# Fitting a helical minibinder to a LysR-type helix-turn-helix domain

The starting design is a 65-residue minibinder with three helices. Its first and third helices lie against the target, an HTH LysR-type domain-containing protein from Sneathiella.

The target sequence, which may be one domain of the full protein: MANFRLAQLNTFAKVIELETFSATAEYFGVTQPAITIQISELEKALGVRVVERSSRRTKPTEAGKELLKHVVKIDAAISKMLAGMEKHRGDVGK

The starting binder: PTEEEANEIMDAHSEVFLDVMFDDGPDAALKKAELIAATARGIELSKDHKKLNDYFKEMYDILLQ

This is the structural model for those sequences.
Amino acid sequence: MANFRLAQLNTFAKVIELETFSATAEYFGVTQPAITIQISELEKALGVRVVERSSRRTKPTEAGKELLKHVVKIDAAISKMLAGMEKHRGDVGK
Amino acid sequence: PTEEEANEIMDAHSEVFLDVMFDDGPDAALKKAELIAATARGIELSKDHKKLNDYFKEMYDILLQ
């Protein structure tokens, strides 16, 4: 069973969007090694590489491209869940 | 090195780190020892560049866990 965290998926997606670990570290306000470790942990949990190694700009592997499609769906599901929970805040809906 | 060069150095080193950490096959220990040595050299070479030195020190500590 894969043992990963949502934060690692978000970090992966941002690394691909910003194309470097350095830019992603700046975006999240953390050290670059912290970003690198999150990607390492995600790949270990999934058992596949999701980031290309030999690229001047960080690019997804074929598995990484598939993962990104799922990340989009996961983000949409979480957004829908949070919108659904908004109706129950403060327990005012009697 | 320039800020851009420092960022490129850190990014390139991180890609090697990812390779080594993903590969847990029979020769992973040797590849890790090589990365530890390269990282230690990075600390020495970057001692007058705070950002780059901090990067290598943190990576070195991670490798020794």
């Amino acid at each position: 069973m894969a043992n990963f965290r949502l934060a690692q998926l978000n970090t992966f997606a941002k690394v691909i969007e910003l194309e470097t670990f350095s830019a992603t570290a700046e975006y999240f306000g953390v050290t670059q090694p912290a970003i690198t470790i999150q990607i390492s942990e995600l790949e270990k949990a999934l058992g596949v590489r999701v980031v290309e190694r030999s690229s001047r700009r960080t690019k997804p592997t074929e598995a990484g491209k598939e993962l990104l499609k799922h990340v989009v769906k996961i983000d949409a599901a979480i957004s829908k869940m949070l919108a659904g929970m908004e109706k129950h805040r403060g327990d005012v809906g009697k | 090195p320039t800020e851009e060069e420092a960022n490129e150095i850190m990014d390139a080193h991180s890609e090697v780190f990812l390779d080594v950490m993903f590969d847990d096959g029979p020769d992973a220990a040797l590849k890790k020892a090589e990365l530890i040595a390269a990282t230690a050299r990075g600390i020495e070479l970057s001692k007058d560049h705070k950002k780059l030195n901090d990067y290598f020190k943190e990576m070195y500590d991670i490798l020794l866990q």

Helix 1 supplies most of the interface. Toward one end, binder Asp11 hydrogen bonds to target Ser22 and Gln32, and binder Ser14 to target Gln32 and Thr36. In the middle, binder Phe17 rests on target Thr36 and Ile37, while binder Leu18 nestles against target Phe21, Thr36, Ile39 and Ser40. Farther along, binder Asp19 forms salt bridges with target Arg49 and Arg53, and binder Phe22 lies across a target loop. Helix 3 adds a smaller patch, where binder Tyr55, Glu58, Met59 and Ile62 cover target Thr31, Gln32, Pro33 and Ile37.

Each design below alters the parent sequence, meaning the best one so far, and is judged against it. All structures and outcomes here come from computation, with nothing measured in the lab.

## Along helix 1 and across to helix 3

The first design combines Ser14Tyr and Glu15Trp, and is predicted to weaken binding greatly. In the parent sequence, binder Ser14 sits against target Phe21 and Thr36 as it makes its hydrogen bonds, while binder Glu15 only brushes target Phe21 and the loop around target Arg53. The new sequence cannot be placed reliably on the target. Two large aromatic rings may crowd this face of the helix, though either could be responsible.

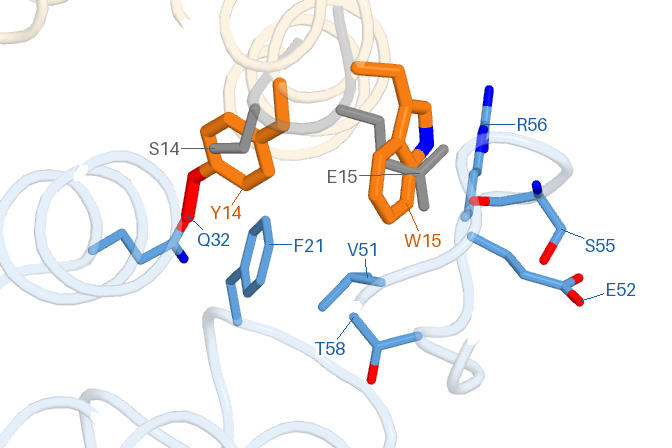
Ser14Tyr and Glu15Trp, with old side chains in gray, new ones in orange, and target residues including Phe21, Gln32 and Glu52 in blue. In every panel, a dashed line is a polar contact in that particular model; a bond that most other predictions lack is treated as absent in the text.

Asn7His with Met10Arg also underperforms badly in silico. Near the start of helix 1, binder Asn7 originally leans on target Ser22, and binder Met10 shares a backbone hydrogen bond with target Gln32. No trustworthy binding arrangement emerges after the changes. The added ring or the new positive charge might disturb this polar cluster.

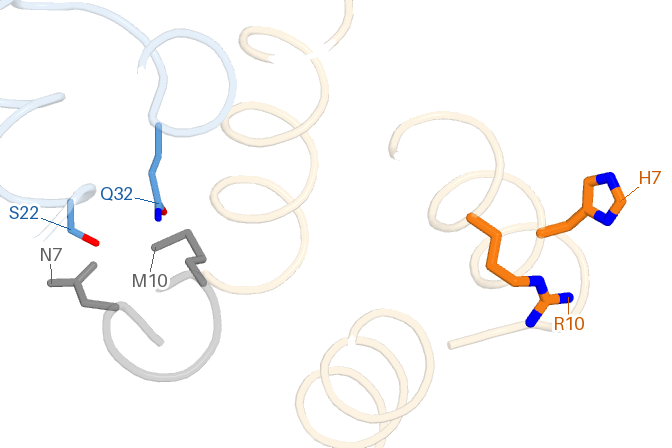
Asn7His and Met10Arg, overlaid on the parent's pose, beside target Ser22 and Gln32.

Pairing Met10Asn with Met59Thr makes the design far less likely to bind, by the model. Both changes trade a long, greasy side chain for a short polar one, and the complex is no longer well defined. Binder Met59, on helix 3, normally covers target Pro33, whose nonpolar ring a threonine may not reach. The change at binder position 10, next to target Gln32, could matter just as much.

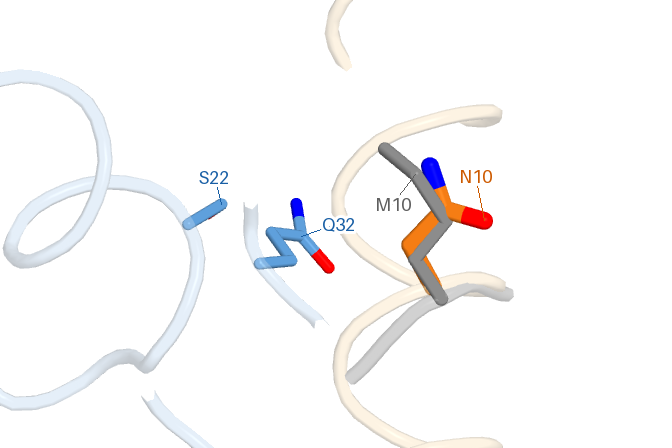
Met10Asn near target Ser22 and Gln32.

Phe22Leu alone is expected to hurt severely. At the end of helix 1, the binder's phenyl ring spans target Glu43, Gly47, Val48 and Arg49. With leucine there, the model finds no convincing way to dock the binder. Both residues are hydrophobic, which suggests that this patch needs the breadth of a flat ring.

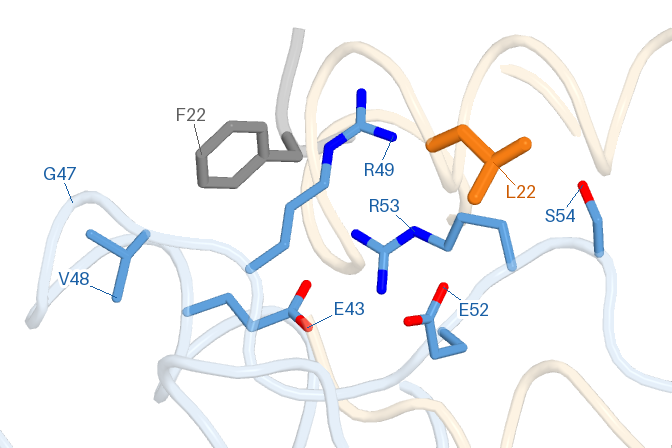
Phe22Leu, superimposed on the parent's pose, with target residues including Glu43, Gly47, Val48 and Arg49.

## Helix 2, away from the contact surface

Gly42Leu is predicted to strengthen binding, and it joins the parent sequence. Neither glycine nor leucine at this binder position keeps a lasting contact with the target. Elsewhere, binder Leu18 loses its backbone hydrogen bond to target Arg53, and binder Asp24 loses a salt bridge with target Lys44, so the contacts do not explain the gain. Leucine favors helices much more than glycine does and may steady the binder's own fold.

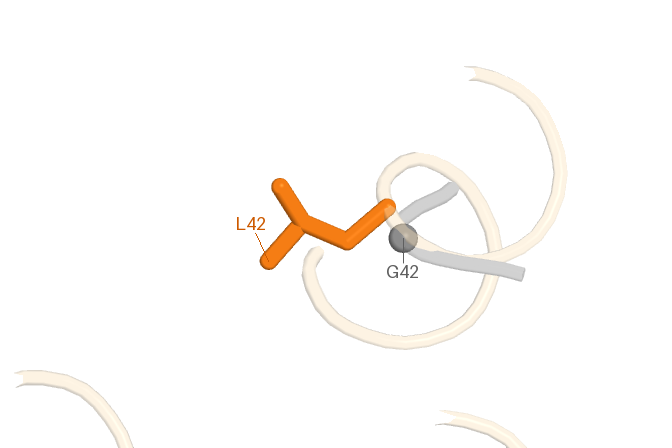
Gly42Leu in the binder, with no target residue near enough to draw.

## Around target Gln32 and Thr36

Ser14Asp outperforms the parent sequence in silico and is carried forward too. Like serine, binder Asp14 fits against target Phe21 and Thr36 and hydrogen bonds to target Gln32 and Thr36. Nearby, hydrogen bonds involving backbone atoms disappear between binder Met10 and target Gln32, binder Asp11 and target Phe21, and binder Glu15 and target Ser54. No new partner accounts for the improvement, but a compact carboxylate may accept hydrogen bonds better than the hydroxyl it replaces.

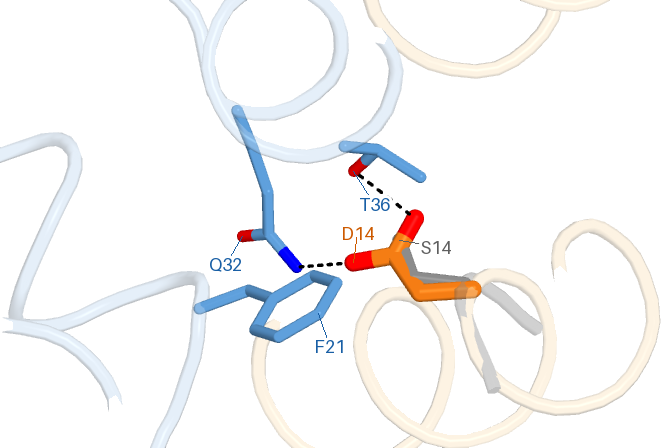
Ser14Asp among target Phe21, Gln32 and Thr36.

With Met10Glu, the design is expected to be a weaker binder. Old and new residues alike only graze target Gln32. Binder Leu18 and Asp19 actually gain contact with target Arg53, leaving the setback without a clear cause. One possibility is repulsion within helix 1, since the new acid lies close to binder Asp11 and Asp14.

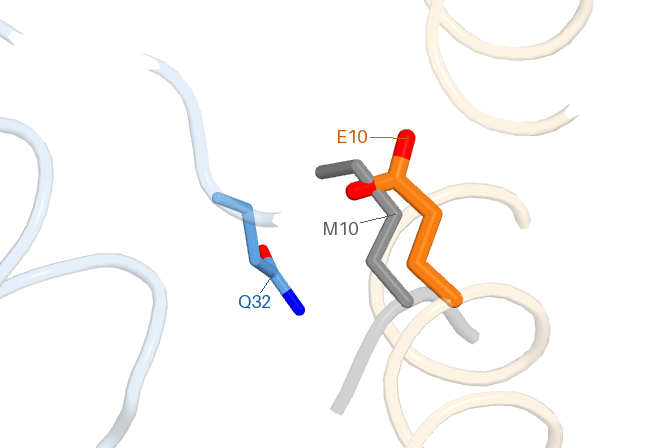
Met10Glu next to target Gln32.

## From target Glu43 into the arginine-rich loop

Met21Leu is predicted to weaken binding. Binder Met21, late in helix 1, lies against target Lys44, whereas leucine makes only glancing contact with target Ile37, Ser40 and Lys44. Methionine's longer, flexible chain probably reaches the lysine's hydrocarbon stem more easily than a branched one can.

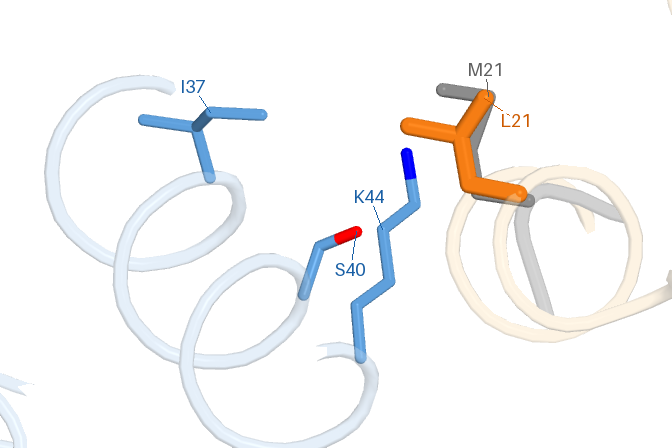
Met21Leu opposite target Ile37, Ser40 and Lys44.

Phe22Leu comes up again, now alongside Gly42Leu and Ser14Asp, and underperforms by a wide margin in silico. This time the modelled complex shows what is missing: binder Leu22 still meets target Glu43 and Arg49 but no longer covers target Gly47 and Val48. Binder Asp19 gains packing and a salt bridge with target Arg53, without making up the difference. Both designs with this change point to the value of a ring that spans the whole patch.

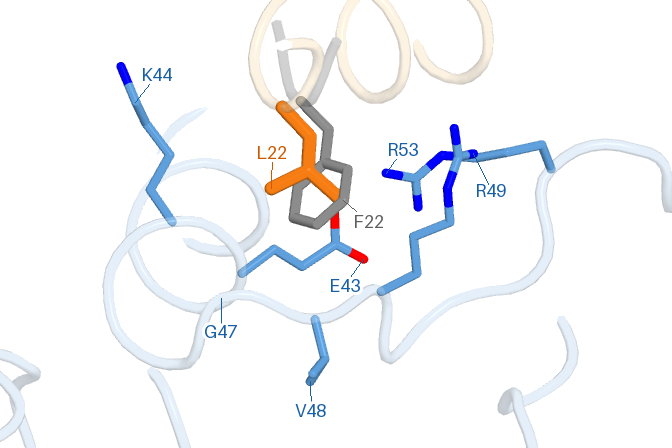
Phe22Leu with target Glu43, Lys44, Gly47, Val48, Arg49 and Arg53.

Together, Glu15Leu and Gln65Ser are expected to help, and both enter the parent sequence. Binder Glu15 has been resting on target Arg53, while leucine only skims target Phe21, Val51, Glu52, Arg53 and Ser55. The gains appear among its neighbors: binder Asp11 now touches target Thr20, binder Leu18 recovers its backbone hydrogen bond to target Arg53, and binder Asp19 settles against that same arginine.

Leucine may let the target loop sit more comfortably along helix 1. Position 65, at the binder's tail, makes no sustained target contact before or after, but neither change is tested alone, so the credit belongs to the pair.

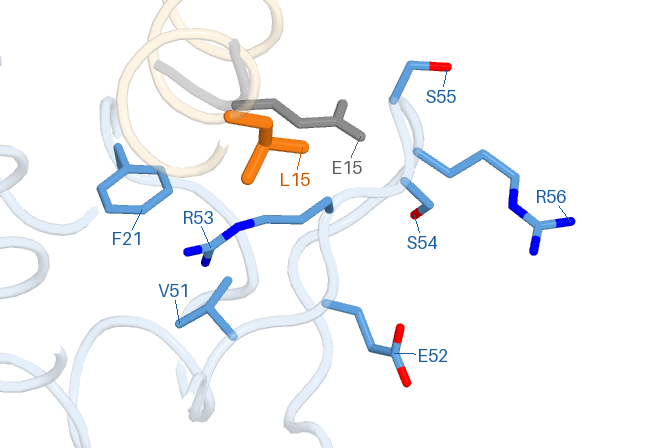
Glu15Leu facing target Phe21 and the stretch from Val51 to Arg56.

## The patch from target Thr31 to Thr36

Glu58Lys leaves the design much less likely to bind, by the model. On helix 3, binder Glu58 hydrogen bonds to target Thr31 and presses against both it and target Pro33. Lysine holds no consistent target contact, and the binder shifts position. Its positively charged tip cannot accept a hydrogen bond as glutamate can, so the change plausibly removes an anchor for this helix.

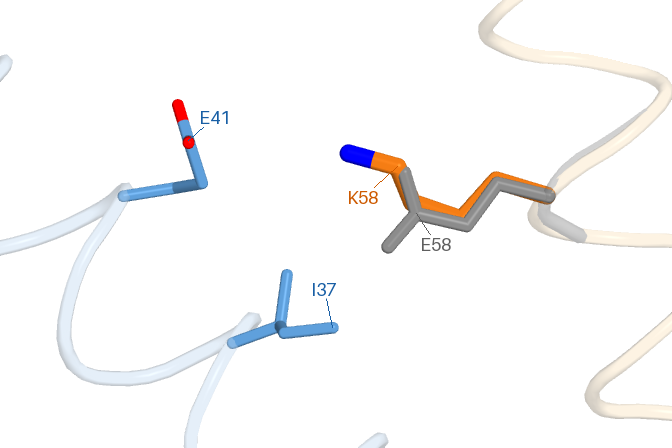
Glu58Lys near target Ile37 and Glu41, with the old binder overlaid on the new pose.

A design carrying Asp14Tyr and Tyr55Leu is expected to be a far weaker binder. In the parent sequence, binder Asp14 bonds to target Gln32 and Thr36, and the ring of binder Tyr55 lies over target Gln32 and Pro33. The variant has no dependable placement. Tyrosine at binder position 14 has now featured in two large setbacks, consistent with a tight space, although each time a second change clouds the cause.

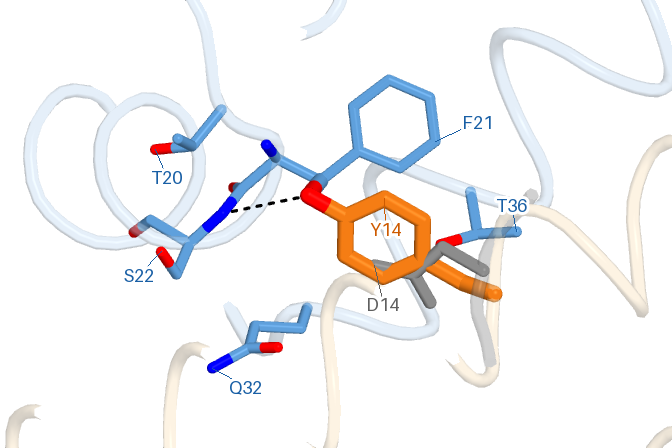
Asp14Tyr with target Thr20, Phe21, Ser22, Gln32 and Thr36.

Phe17Glu is predicted to weaken binding sharply. Binder Phe17, in the middle of the helix 1 contact face, covers target Thr36, which glutamate hardly reaches. Binder Asp14 also loses its packing against that threonine. New contacts from binder Met21 to target Ser40 and from binder Ile62 to target Pro33 do not compensate. The ring likely provides nonpolar cover, a job poorly suited to a charged group that prefers water.

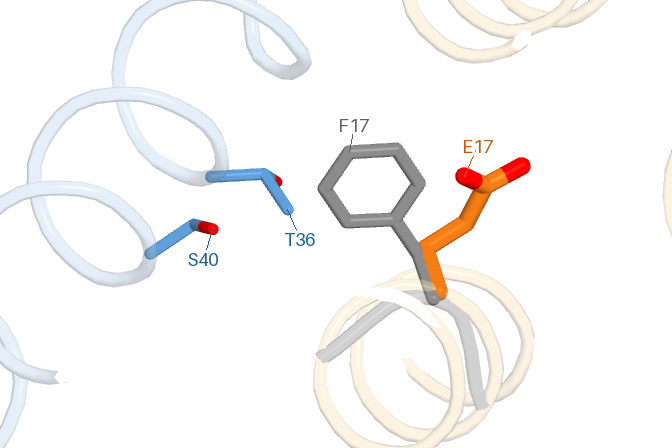
Phe17Glu beside target Thr36 and Ser40.

## Target Arg49 and Arg53

In silico, Asp19Tyr underperforms heavily. Tyrosine keeps the binder's contact with target Arg53 but gives up the salt bridge to target Arg49. Elsewhere, binder Leu15 gains packing against target Arg53 and binder Ile62 against target Pro33, while binder Asp11 loses it with target Thr20. The likeliest reading is that a negative charge is worth more beside these arginines than extra surface contact.

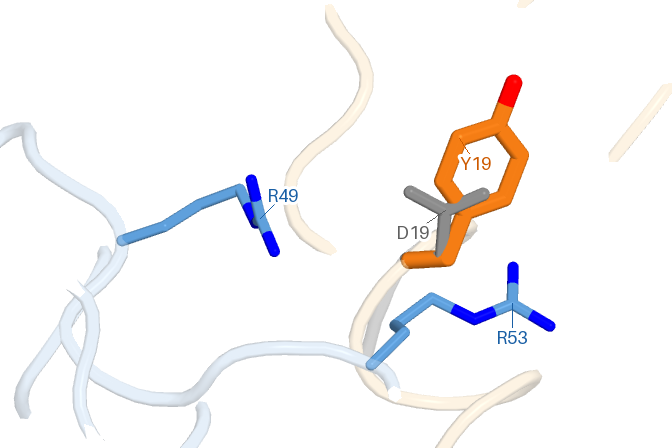
Asp19Tyr alongside target Arg49 and Arg53.

## The polar cluster at target Ser22 and Gln32

Combining Asp11Leu with Met59His is expected to hurt a great deal. In the parent sequence, binder Asp11 hydrogen bonds to the backbone of target Phe21 and Ser22 and to the side chains of target Ser22 and Gln32. Leucine's side chain can make none of these bonds, and histidine is a more polar partner for target Pro33 than binder Met59. Either change could explain why no credible complex is found.

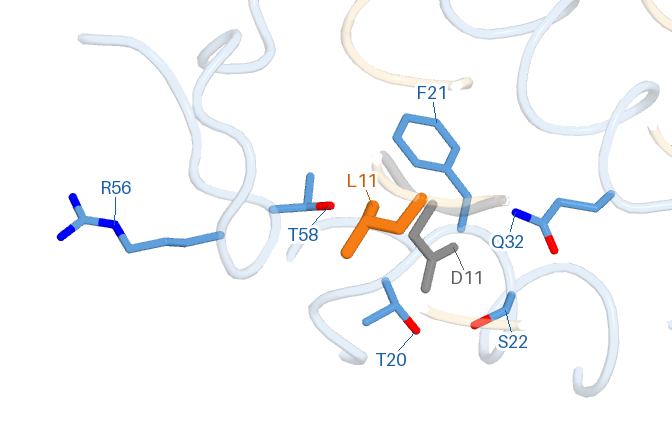
Asp11Leu, laid over the parent's pose, with target residues including Thr20, Phe21, Ser22 and Gln32.

By the model, a design with Asn7Pro and Asp14Lys is far less likely to bind. Its position on the target is uncertain, so the explanation rests on the old contacts. Proline may distort helix 1 where binder Asn7 meets target Ser22. Lysine puts a long, positive chain where the binder's short, negative Asp14 engages target Gln32 and Thr36. The two effects cannot be separated here.

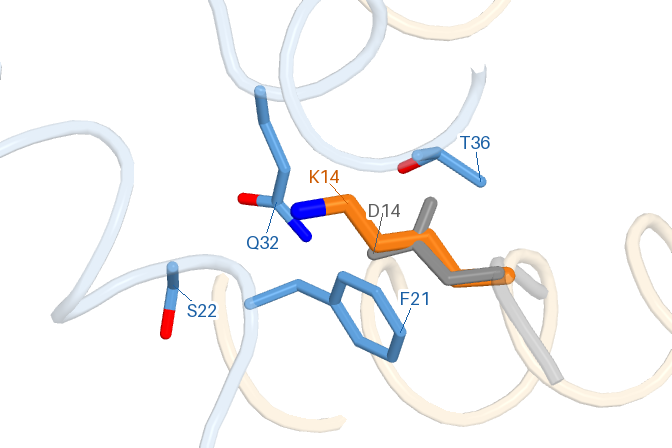
Asp14Lys, placed on the parent's pose, near target Phe21, Ser22, Gln32 and Thr36.

## The whole interface

The best design carries Ser14Asp, Glu15Leu, Gly42Leu and Gln65Ser. It is expected to be a much stronger binder than the starting design, and its interface is predicted with confidence.

Its sequence: PTEEEANEIMDAHDLVFLDVMFDDGPDAALKKAELIAATARLIELSKDHKKLNDYFKEMYDILLS

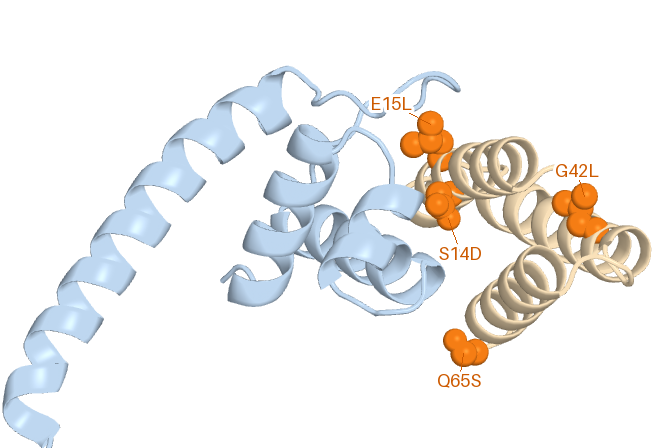
The final complex, with the target in pale blue, the binder in pale orange, and the side chains changed by Ser14Asp, Glu15Leu, Gly42Leu and Gln65Ser as orange spheres.

For this target, the predictions favor a main helix that mixes short acids with large hydrophobic side chains. Binder Asp11 and Asp14 serve the hydrogen bonding cluster around target Ser22, Gln32 and Thr36, and binder Asp19 pairs with target Arg49. Binder Phe17 and Leu18 cover the surface around target Thr36, Phe22 supplies a broad ring over target Gly47 and Val48, and methionine is preferred to leucine at binder position 21. On helix 3, binder Glu58 offers an acceptor to target Thr31, with binder Tyr55, Met59 and Ile62 covering target Pro33 and Ile37. Support is less direct for binder Asp11, Tyr55 and Met59, which change only in pairs, and for Leu18 and Ile62, which never change.

The predictions argue against shrinking the binder's ring at 22, putting an acid at 17, trading the acid at 19 for a ring, or reversing the charge at 58. Bulky or positive residues at 14 look risky, and an extra acid at 10 is disfavored. Beyond the main contacts, they favor leucine over glycine at binder position 42, and leucine at 15 together with serine at 65, so positions that make little or no contact with the target also deserve attention.